The target is the bacterial UPF0235 protein UR30_C0007G0024, or possibly one domain of it. The site spans its N-terminal helix, the following loop and several neighbouring strands.

Target sequence: MLEKLKNHLASNSPTYLRVKVIPKSTKTEIVEILDDETIKIRLNAAPEKGKANIELIAYLSKTFKIPKNNITIISGHATPLKLIKII

Starting antibody Fv: VH: QVQLVQSGAEVKKPGSSVKVSCKASGGDFNYISISWVRQAPGQGLEYLGWIDLIEDETKYNEKFKGRVTITADKSTSTAYMELSSLRSEDTAVYYCARTYLLALSLDNAFQYWGQGTMVTVSS VL: DVVMTQSPLSLPVTLGQPASISCRSSQSYVDSNGNAYLYWFQQRPGQSPRRLIYKVSNRSSGVPDRFSGSGSGTDFTLKISRVEAEDVGVYYCMQDRQGPATFGQGTKLEIK

Modelled complex:
């Protein structure tokens, strides 16, 4: 599934991710991809929404080699469930 | 199971309007786009426009700008296409087609189509 | 608008023989990763269009492997290695990247 996600993002723009974040973790990583296509990501960041969101964008940028300016949280800024646009 | 069911055939007079519905099931309506395509008798396929249900954004083929309006009702999982100022050359079968917008390996742009709605414009 | 030009427009084929349909775009179109959004559809008599090929060469689920797509730049091809009776219909290419999506004129495939 993760390889399919990497391949999809490499071949599609714009595209959308539905992400559920788990803050206050010891490591930032994708934990699993649920059957409903929600990507669970634990974050090594404080639960304050600004800090978790910064860590999330940085992680996605690094993991998928996408400039941070091409990654936008379009809903869920203040909640664990987020919708992210990637261009 | 993804399914798109369209409203029934319509006969219209020139100068009137028609509104075709497309009810989507078997997926999450909030994460799709619906495209509209028509086919005049004996002719090829022609794109009309599209609605993105994530961002509630529409785009139209400039050929039809001003005459086509695409909307959706999320509570009923239904998209609509309205064509105004009808002419005889608007006689066609109108199709809706679905694209799933979330990024998992399901590139399904135009993979699911409605059954088509015949619109006849007769003087 | 990108104009998609198909050739031939009428394609009579002997059952079991190969078929080839050409699609040419009026301008090159690719995304930031070099991918072309070129699709092939089959429309059997009396039916809605069915997507055969997406992004030049990827077969849709349930499409037989006798169908293949290829091409780059402005020139794209759909091939059927061995035509069967069920392949009768009209085939359309489509681009979905530059401006409004646009379709080729269609190629009517018939068994002669």
């Amino acid at each position: 599934m993760l390889e399919k996600l990497k391949n999809h993002l490499a071949s599609n723009s714009p595209t959308y991710l539905r992400v559920k974040v788990i803050p206050k973790s010891t490591k930032t990583e994708i934990v699993e991809i649920l059957d409903d296509e929600t990507i669970k990501i634990r974050l090594n960041a404080a639960p304050e929404k600004g800090k978790a969101n910064i860590e999330l964008i940085a992680y996605l940028s690094k993991t998928f080699k996408i400039p941070k300016n091409n990654i936008t949280i379009i809903s869920g800024h203040a909640t664990p469930l987020k919708l992210i646009k990637i261009i | 199971q993804v399914q798109l069911v369209q409203s029934g055939a319509e006969v219209k007079k020139p100068g009137s309007s028609v509104k075709v519905s497309c009810k989507a099931s078997g997926g999450d309506f909030n994460y799709i786009s619906i495209s509209w395509v028509r086919q005049a008798p004996g002719q090829g396929l022609e794109y009309l426009g599209w609605i993105d249900l994530i961002e509630d954004e529409t785009k139209y083929n400039e050929k039809f700008k001003g005459r086509v309006t695409i909307t959706a009702d999320k509570s009923t999982s239904t998209a609509y296409m309205e064509l105004s100022s009808l002419r005889s050359e608007d006689t066609a079968v109108y199709y809706c087609a679905r694209t799933y917008l979330l990024a998992l390996s399901l590139d399904n742009a135009f993979q699911y189509w409605g059954q088509g709605t015949m619109v006849t414009v007769s003087s | 608008d990108v104009v998609m030009t198909q050739s031939p427009l009428s394609l009579p084929v002997t059952l079991g023989q190969p078929a080839s349909i050409s699609c040419r775009s009026s301008q090159s179109y690719v995304d930031s990763n070099g991918n072309a959004y070129l699709y092939w559809f089959q429309q059997r008599p009396g039916q809605s269009p069915r997507r055969l090929i997406y992004k030049v060469s990827n077969r849709s689920s349930g499409v037989p492997d006798r169908f293949s797509g290829s091409g780059s730049g402005t020139d794209f091809t759909l091939k059927i290695s061995r035509v069967e009776a069920e392949d009768v219909g009209v085939y359309y290419c489509m681009q979905d990247r530059q401006g409004p999506a646009t379709f080729g004129q269609g190629t009517k495939l018939e068994i002669k």

Every structure and every verdict on binding here comes from computation, not from experiment. Residues are numbered sequentially along each chain, without an antibody numbering scheme. Each step edits the parent sequence, the best design so far, and is compared with it.

## Step 1: Both chains

Heavy-chain E55I replaces a glutamate that hydrogen-bonds to target Tyr16 and forms a salt bridge with Lys85, while heavy-chain L104R replaces a leucine against target Leu5 and Glu37. Light-chain N35H and K55L alter residues touching target Ser11 and Asn12, respectively. By the model, the variant is far less likely to bind. It has no reliable pose, so the loss of the salt bridge is only one possible cause.

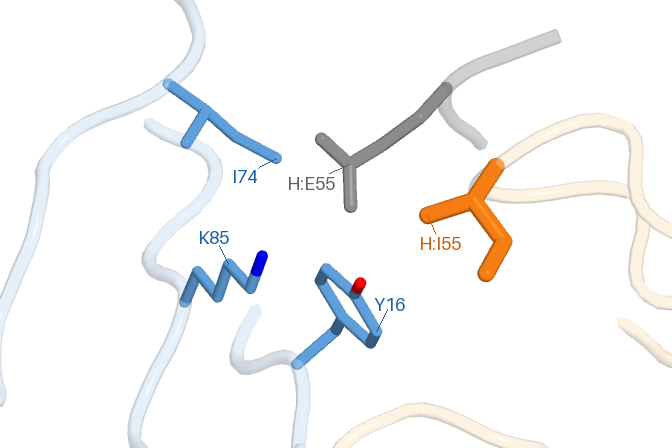
Heavy-chain E55I beside target Tyr16, Ile74 and Lys85, with the old side chain gray, the new one orange and target residues blue. Only one of the repeated predictions is pictured each time, with dashes for its possible hydrogen bonds; the text goes by what most predictions agree on, which may be fewer bonds.

## Step 2: Hydrogen-bond partners

Heavy-chain D28W changes a residue grazing target Arg18, and heavy-chain D52L and A103Q change two hydrogen-bond partners of target Tyr16. Light-chain Y37N replaces a tyrosine bonded to the backbone of target Ser11. Binding becomes less likely in the model, and the complex is uncertain. Glutamine may crowd the close backbone pairing that alanine allows.

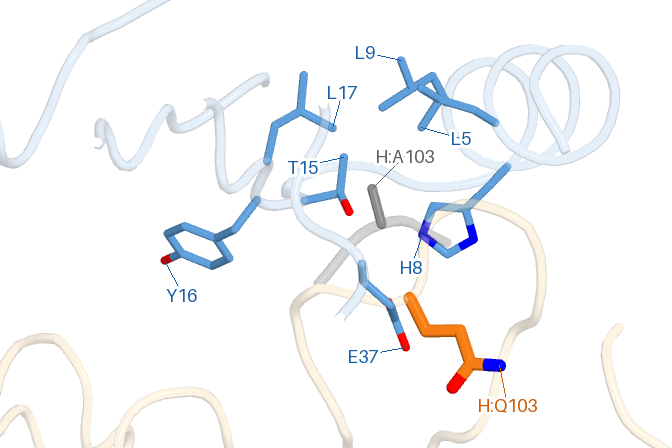
Heavy-chain A103Q, laid onto the earlier pose, near target His8, Thr15 and Tyr16.

## Step 3: The interface margin

Heavy-chain N108S and light-chain P100R alter residues without lasting target contacts, and light-chain D31H replaces an aspartate brushing target Ser11. The predicted likelihood of binding hardly moves, so the parent sequence stays. The histidine rests on target Ser13, a gain perhaps offset as heavy-chain Leu102 loses its packing against target Arg18.

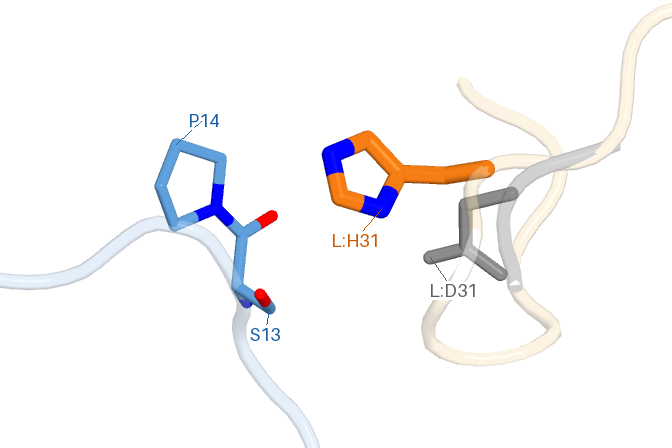
Light-chain D31H near target Ser13 and Pro14, with the old binder laid onto the new pose.

## Step 4: Two aspartates

Heavy-chain D52N neutralises a hydrogen-bond partner of target Tyr16, and light-chain D31H recurs beside target Ser11. This design is more likely to bind, by the model, and both edits are kept. The asparagine preserves the bond, the histidine grazes target Ser13, and light-chain Lys55 gains a hydrogen bond to target Ser11. Shedding negative charge may make these surfaces easier to bury, though neither edit is tested alone.

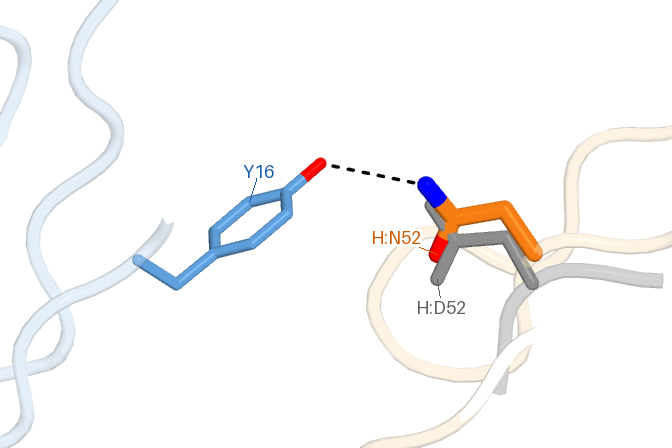
Heavy-chain D52N beside target Tyr16.

## Step 5: Around target Tyr16

Heavy-chain E55Y replaces the partner of target Lys85, and heavy-chain L102N replaces a leucine lying against target Tyr16 and Arg18. Light-chain N33D adds charge where asparagine skims target Ala10 to Ser13. The model finds binding far less likely and settles on no dependable pose. Giving up both a charge pair and nonpolar packing is a plausible reason.

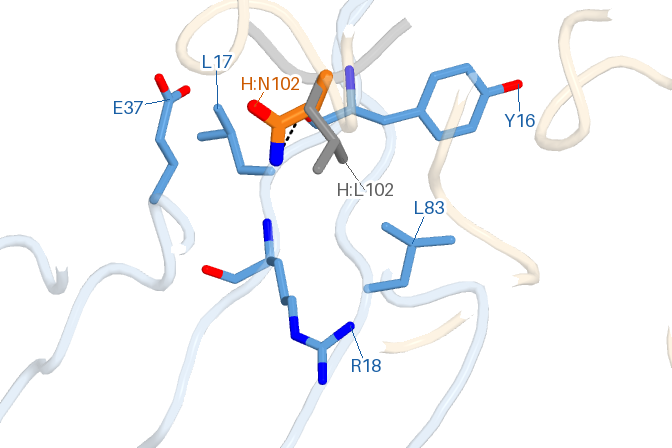
Heavy-chain L102N among target Tyr16, Arg18, Glu37 and Leu83.

## Step 6: A charge reversal

Heavy-chain E55R reverses the charge facing target Lys85, and light-chain Y37T shortens the residue bonded to target Ser11. The result is less likely to bind, by the model. The threonine makes no steady contact, while the arginine lies against target Tyr16 and Ile74 but close to Lys85, which probably repels it.

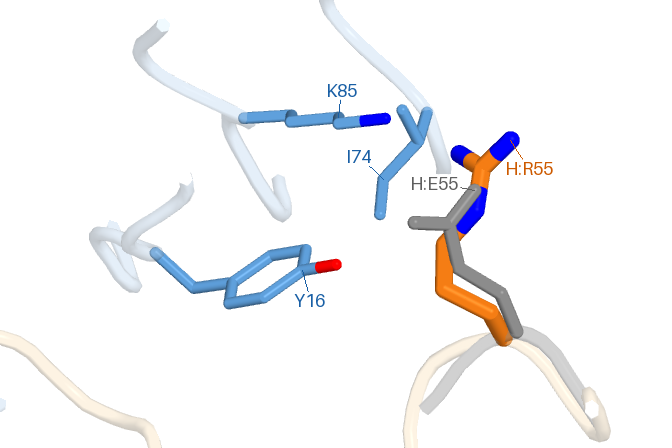
Heavy-chain E55R with target Tyr16, Ile74 and Lys85.

## Step 7: The strand surface

Heavy-chain Y31V removes a ring that hydrogen-bonds to target Arg18 and covers Leu83, and heavy-chain I54L reshapes a contact with target Tyr16. Modelled binding is about as likely as before, and neither edit is retained. The valine only grazes target Arg18, but the leucine reaches target Leu83 and heavy-chain Asp28 forms a salt bridge with target Arg18, which may compensate.

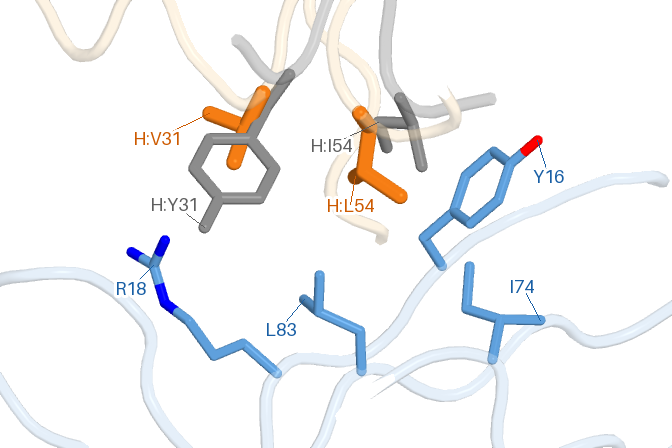
Heavy-chain I54L and Y31V with target Tyr16, Arg18, Ile74 and Leu83.

## Step 8: Bulk in CDR-H3

Heavy-chain L101Y and A103R enlarge two neighbours of target Tyr16, and heavy-chain L106F enlarges one against target Lys4 and His8. Light-chain R97Y replaces an arginine bonded to the backbone of target Ser13. The model rates this variant less likely to bind. Heavy-chain Tyr101 still meets target Tyr16, but heavy-chain Arg103 loses alanine's backbone bonds, the phenylalanine only brushes target His8, and light-chain Tyr97 disengages. The heavy-chain loop may have little room for added bulk.

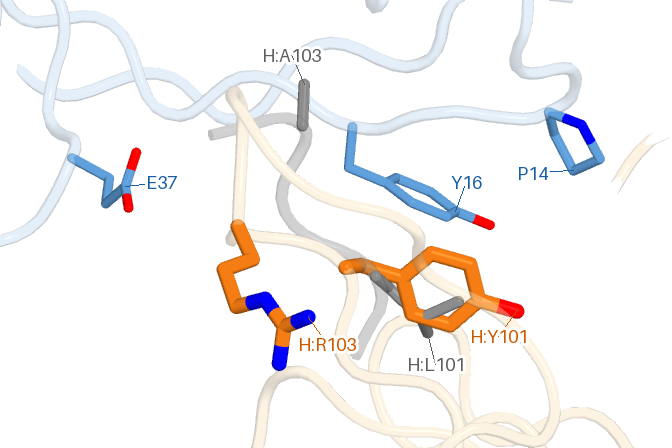
Heavy-chain A103R and L101Y near target Pro14, Tyr16 and Glu37, with the old binder laid onto the new pose.

## Step 9: Glycines in CDR-H3

Heavy-chain E55Y, L102G and A103G change three residues contacting target Tyr16, and heavy-chain L106I changes the leucine on target Lys4 and His8. Predicted binding is far less likely, with no trustworthy pose. Adjacent glycines may loosen the loop, although tyrosine's inability to form the salt bridge could also account for this.

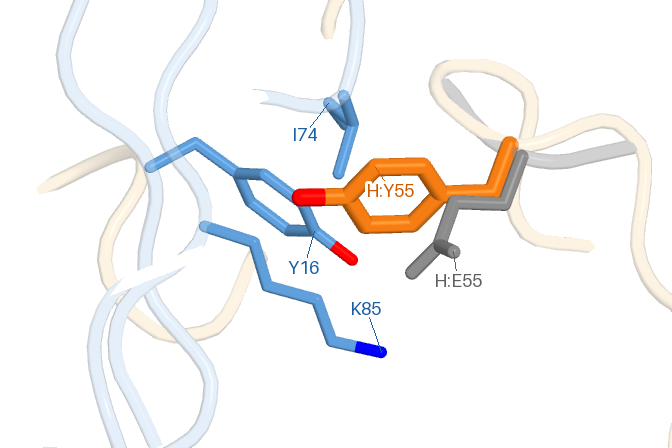
Heavy-chain E55Y, laid onto the earlier pose, beside target Tyr16, Ile74 and Lys85.

## Step 10: Positions in four loops

Heavy-chain D28N and T99S and light-chain P100R alter residues without steady target contacts, while light-chain Y37N again replaces the tyrosine bonded to target Ser11. By the model, binding is more likely, and all four enter the parent sequence. Light-chain Asn37 merely brushes target Asn12, but heavy-chain Leu104 gains backbone hydrogen bonds to target Lys4 and Glu37, and heavy-chain Leu102 meets that glutamate. The edits may seat CDR-H3 better indirectly.

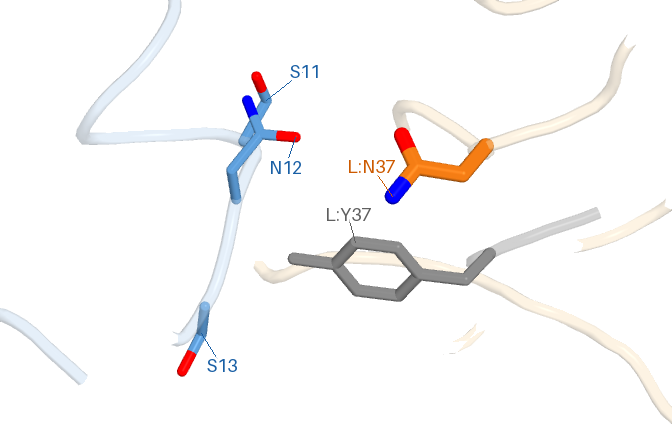
Light-chain Y37N beside target Ser11, Asn12 and Ser13.

## Step 11: Two aromatic edits

Heavy-chain E55W replaces the partner of target Tyr16 and Lys85, and heavy-chain Y100H replaces a tyrosine grazing target Glu37. The pair leaves the design far less likely to bind in the model. Tryptophan still bonds to target Tyr16 and covers Ile74 and Lys85, and histidine bonds to target Glu37. These contacts apparently cannot replace the salt bridge and a lost backbone bond between heavy-chain Leu104 and target Glu37.

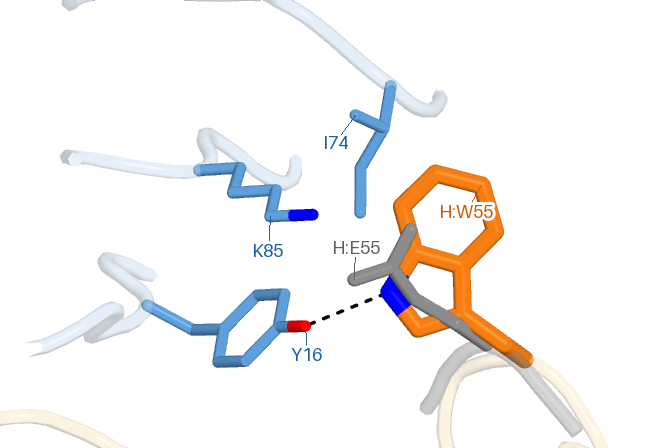
Heavy-chain E55W against target Tyr16, Ile74 and Lys85.

## Step 12: The CDR-H3 tip

Heavy-chain L104V shortens a leucine nestled among target Met1, Lys4, Leu5, Ile33 and Glu37, and light-chain N37D alters a faint contact with target Asn12. The model sees essentially no change in the likelihood of binding, and the parent sequence stands. The aspartate remains peripheral. Valine gives up the helix contacts but meets target Ile33, Glu37 and Ile39, suggesting that this patch accepts either aliphatic shape.

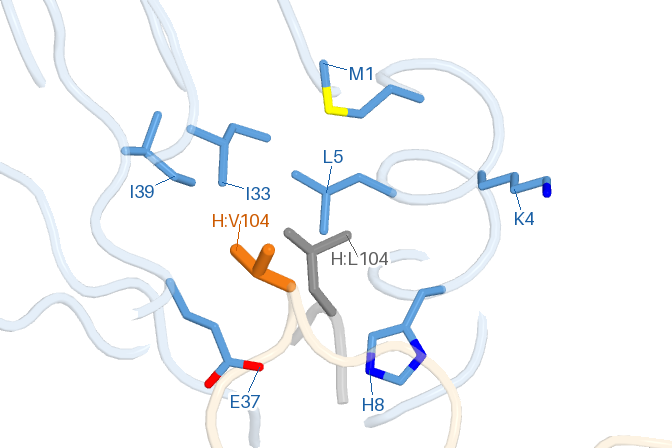
Heavy-chain L104V among target Leu5, Ile33, Glu37 and Ile39.

## Step 13: Four reversions

Heavy-chain N52D and light-chain H31D restore aspartates at positions bonded to target Tyr16 and Ala10, respectively. Heavy-chain S99T and light-chain R100P revert two non-contacting residues. Together they make binding less likely, by the model. Heavy-chain Asp52 keeps its bond, but light-chain Asp31 lacks the histidine's, and heavy-chain Ala103 and Leu104 lose backbone bonds. This fits a cost of burying the aspartates, without separating it from effects on loop shape.

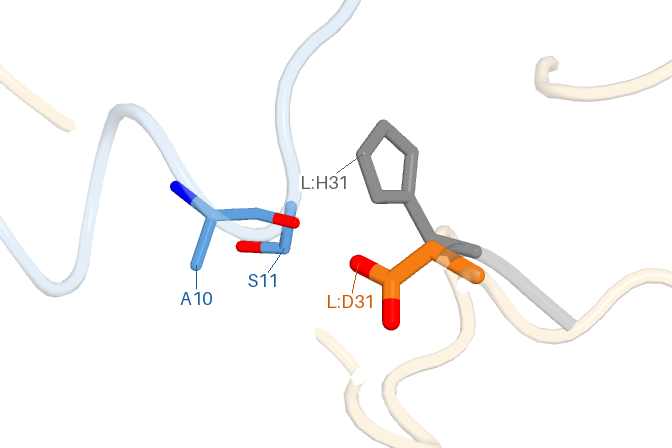
Light-chain H31D beside target Ala10 and Ser11, with the old binder laid onto the new pose.

## Step 14: The CDR3 flanks

Heavy-chain Y100S removes the ring grazing target Glu37, while heavy-chain N108S and light-chain A101V change residues with no persistent target contact. The design is more likely to bind, by the model, and all three are carried forward. None of the new residues steadily touches the target. However, heavy-chain Ala103, Leu104 and Leu106 gain packing against target Thr15, Ile39 and Met1, respectively, as the first two lose some backbone hydrogen bonds. A snugger nonpolar fit may outweigh that loss.

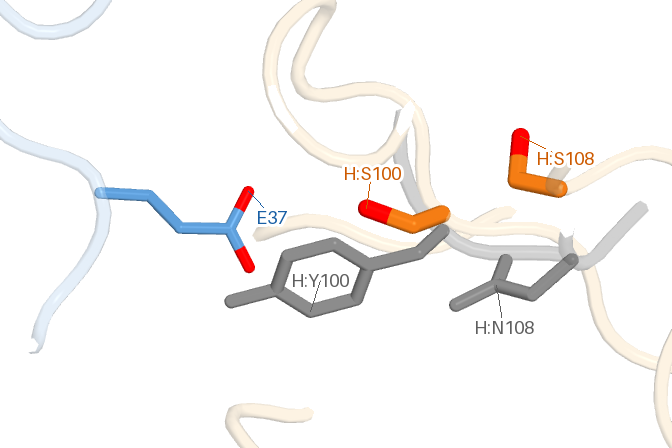
Heavy-chain Y100S and N108S shown with target Glu37.

## Step 15: Three polar residues

Heavy-chain N52V replaces a hydrogen-bond partner of target Tyr16, and light-chain K55V replaces one of target His8 and Ser11. Light-chain N37R lengthens a residue skimming target Ser11 and Asn12. The model judges binding far less likely. Arginine bonds to target Asn12, but neither valine holds a contact, so the missing hydrogen bonds are the probable cause.

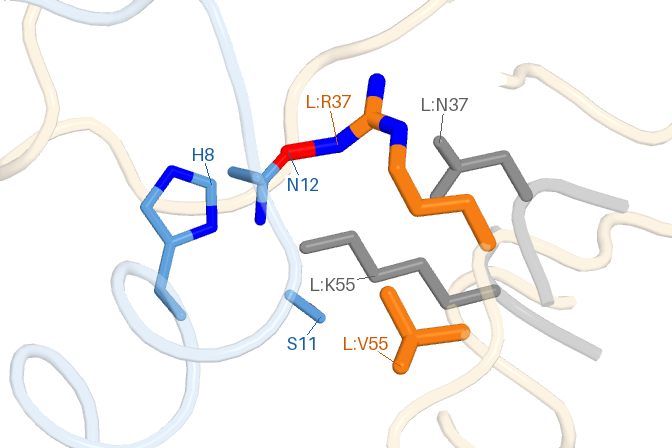
Light-chain N37R and K55V near target His8, Ser11 and Asn12.

## What the predictions favour

The best design comes from step 14 and is, by the model, far more likely to bind than the starting Fv. It carries heavy-chain D28N, D52N, T99S, Y100S and N108S, and light-chain D31H, Y37N, P100R and A101V.

Final sequence: VH: QVQLVQSGAEVKKPGSSVKVSCKASGGNFNYISISWVRQAPGQGLEYLGWINLIEDETKYNEKFKGRVTITADKSTSTAYMELSSLRSEDTAVYYCARSSLLALSLDSAFQYWGQGTMVTVSS VL: DVVMTQSPLSLPVTLGQPASISCRSSQSYVHSNGNANLYWFQQRPGQSPRRLIYKVSNRSSGVPDRFSGSGSGTDFTLKISRVEAEDVGVYYCMQDRQGRVTFGQGTKLEIK

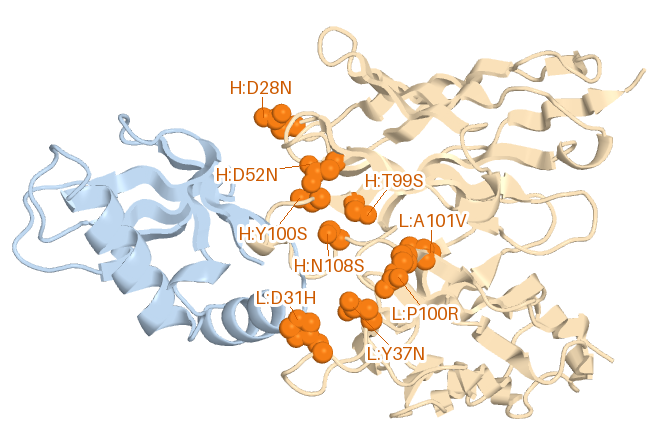
The final complex, with the target pale blue, the binder pale orange and side chains that differ from the start as orange spheres.

Because the edits come in groups, preferences at single positions remain inferences. The most consistent is for heavy-chain Glu55 opposite target Lys85, since every variant replacing it fares worse. Around target Tyr16, the predictions favour a neutral hydrogen-bonding residue at heavy-chain position 52, leucines at 101 and 102, and a small alanine at 103 that permits backbone pairing. Aliphatic heavy-chain residues at 104 and 106 cover the target's helix and nearby isoleucines, while heavy-chain Ser105 bonds to target Glu37. At the end of the helix, the predictions favour polar partners such as light-chain His31 and Lys55.

The changes to avoid are positive or uncharged side chains at heavy-chain position 55, bulky residues or paired glycines at the centre of CDR-H3, and nonpolar replacements at heavy-chain position 52 or light-chain position 55. The predicted gains come from preserving these central contacts while adjusting the residues around them.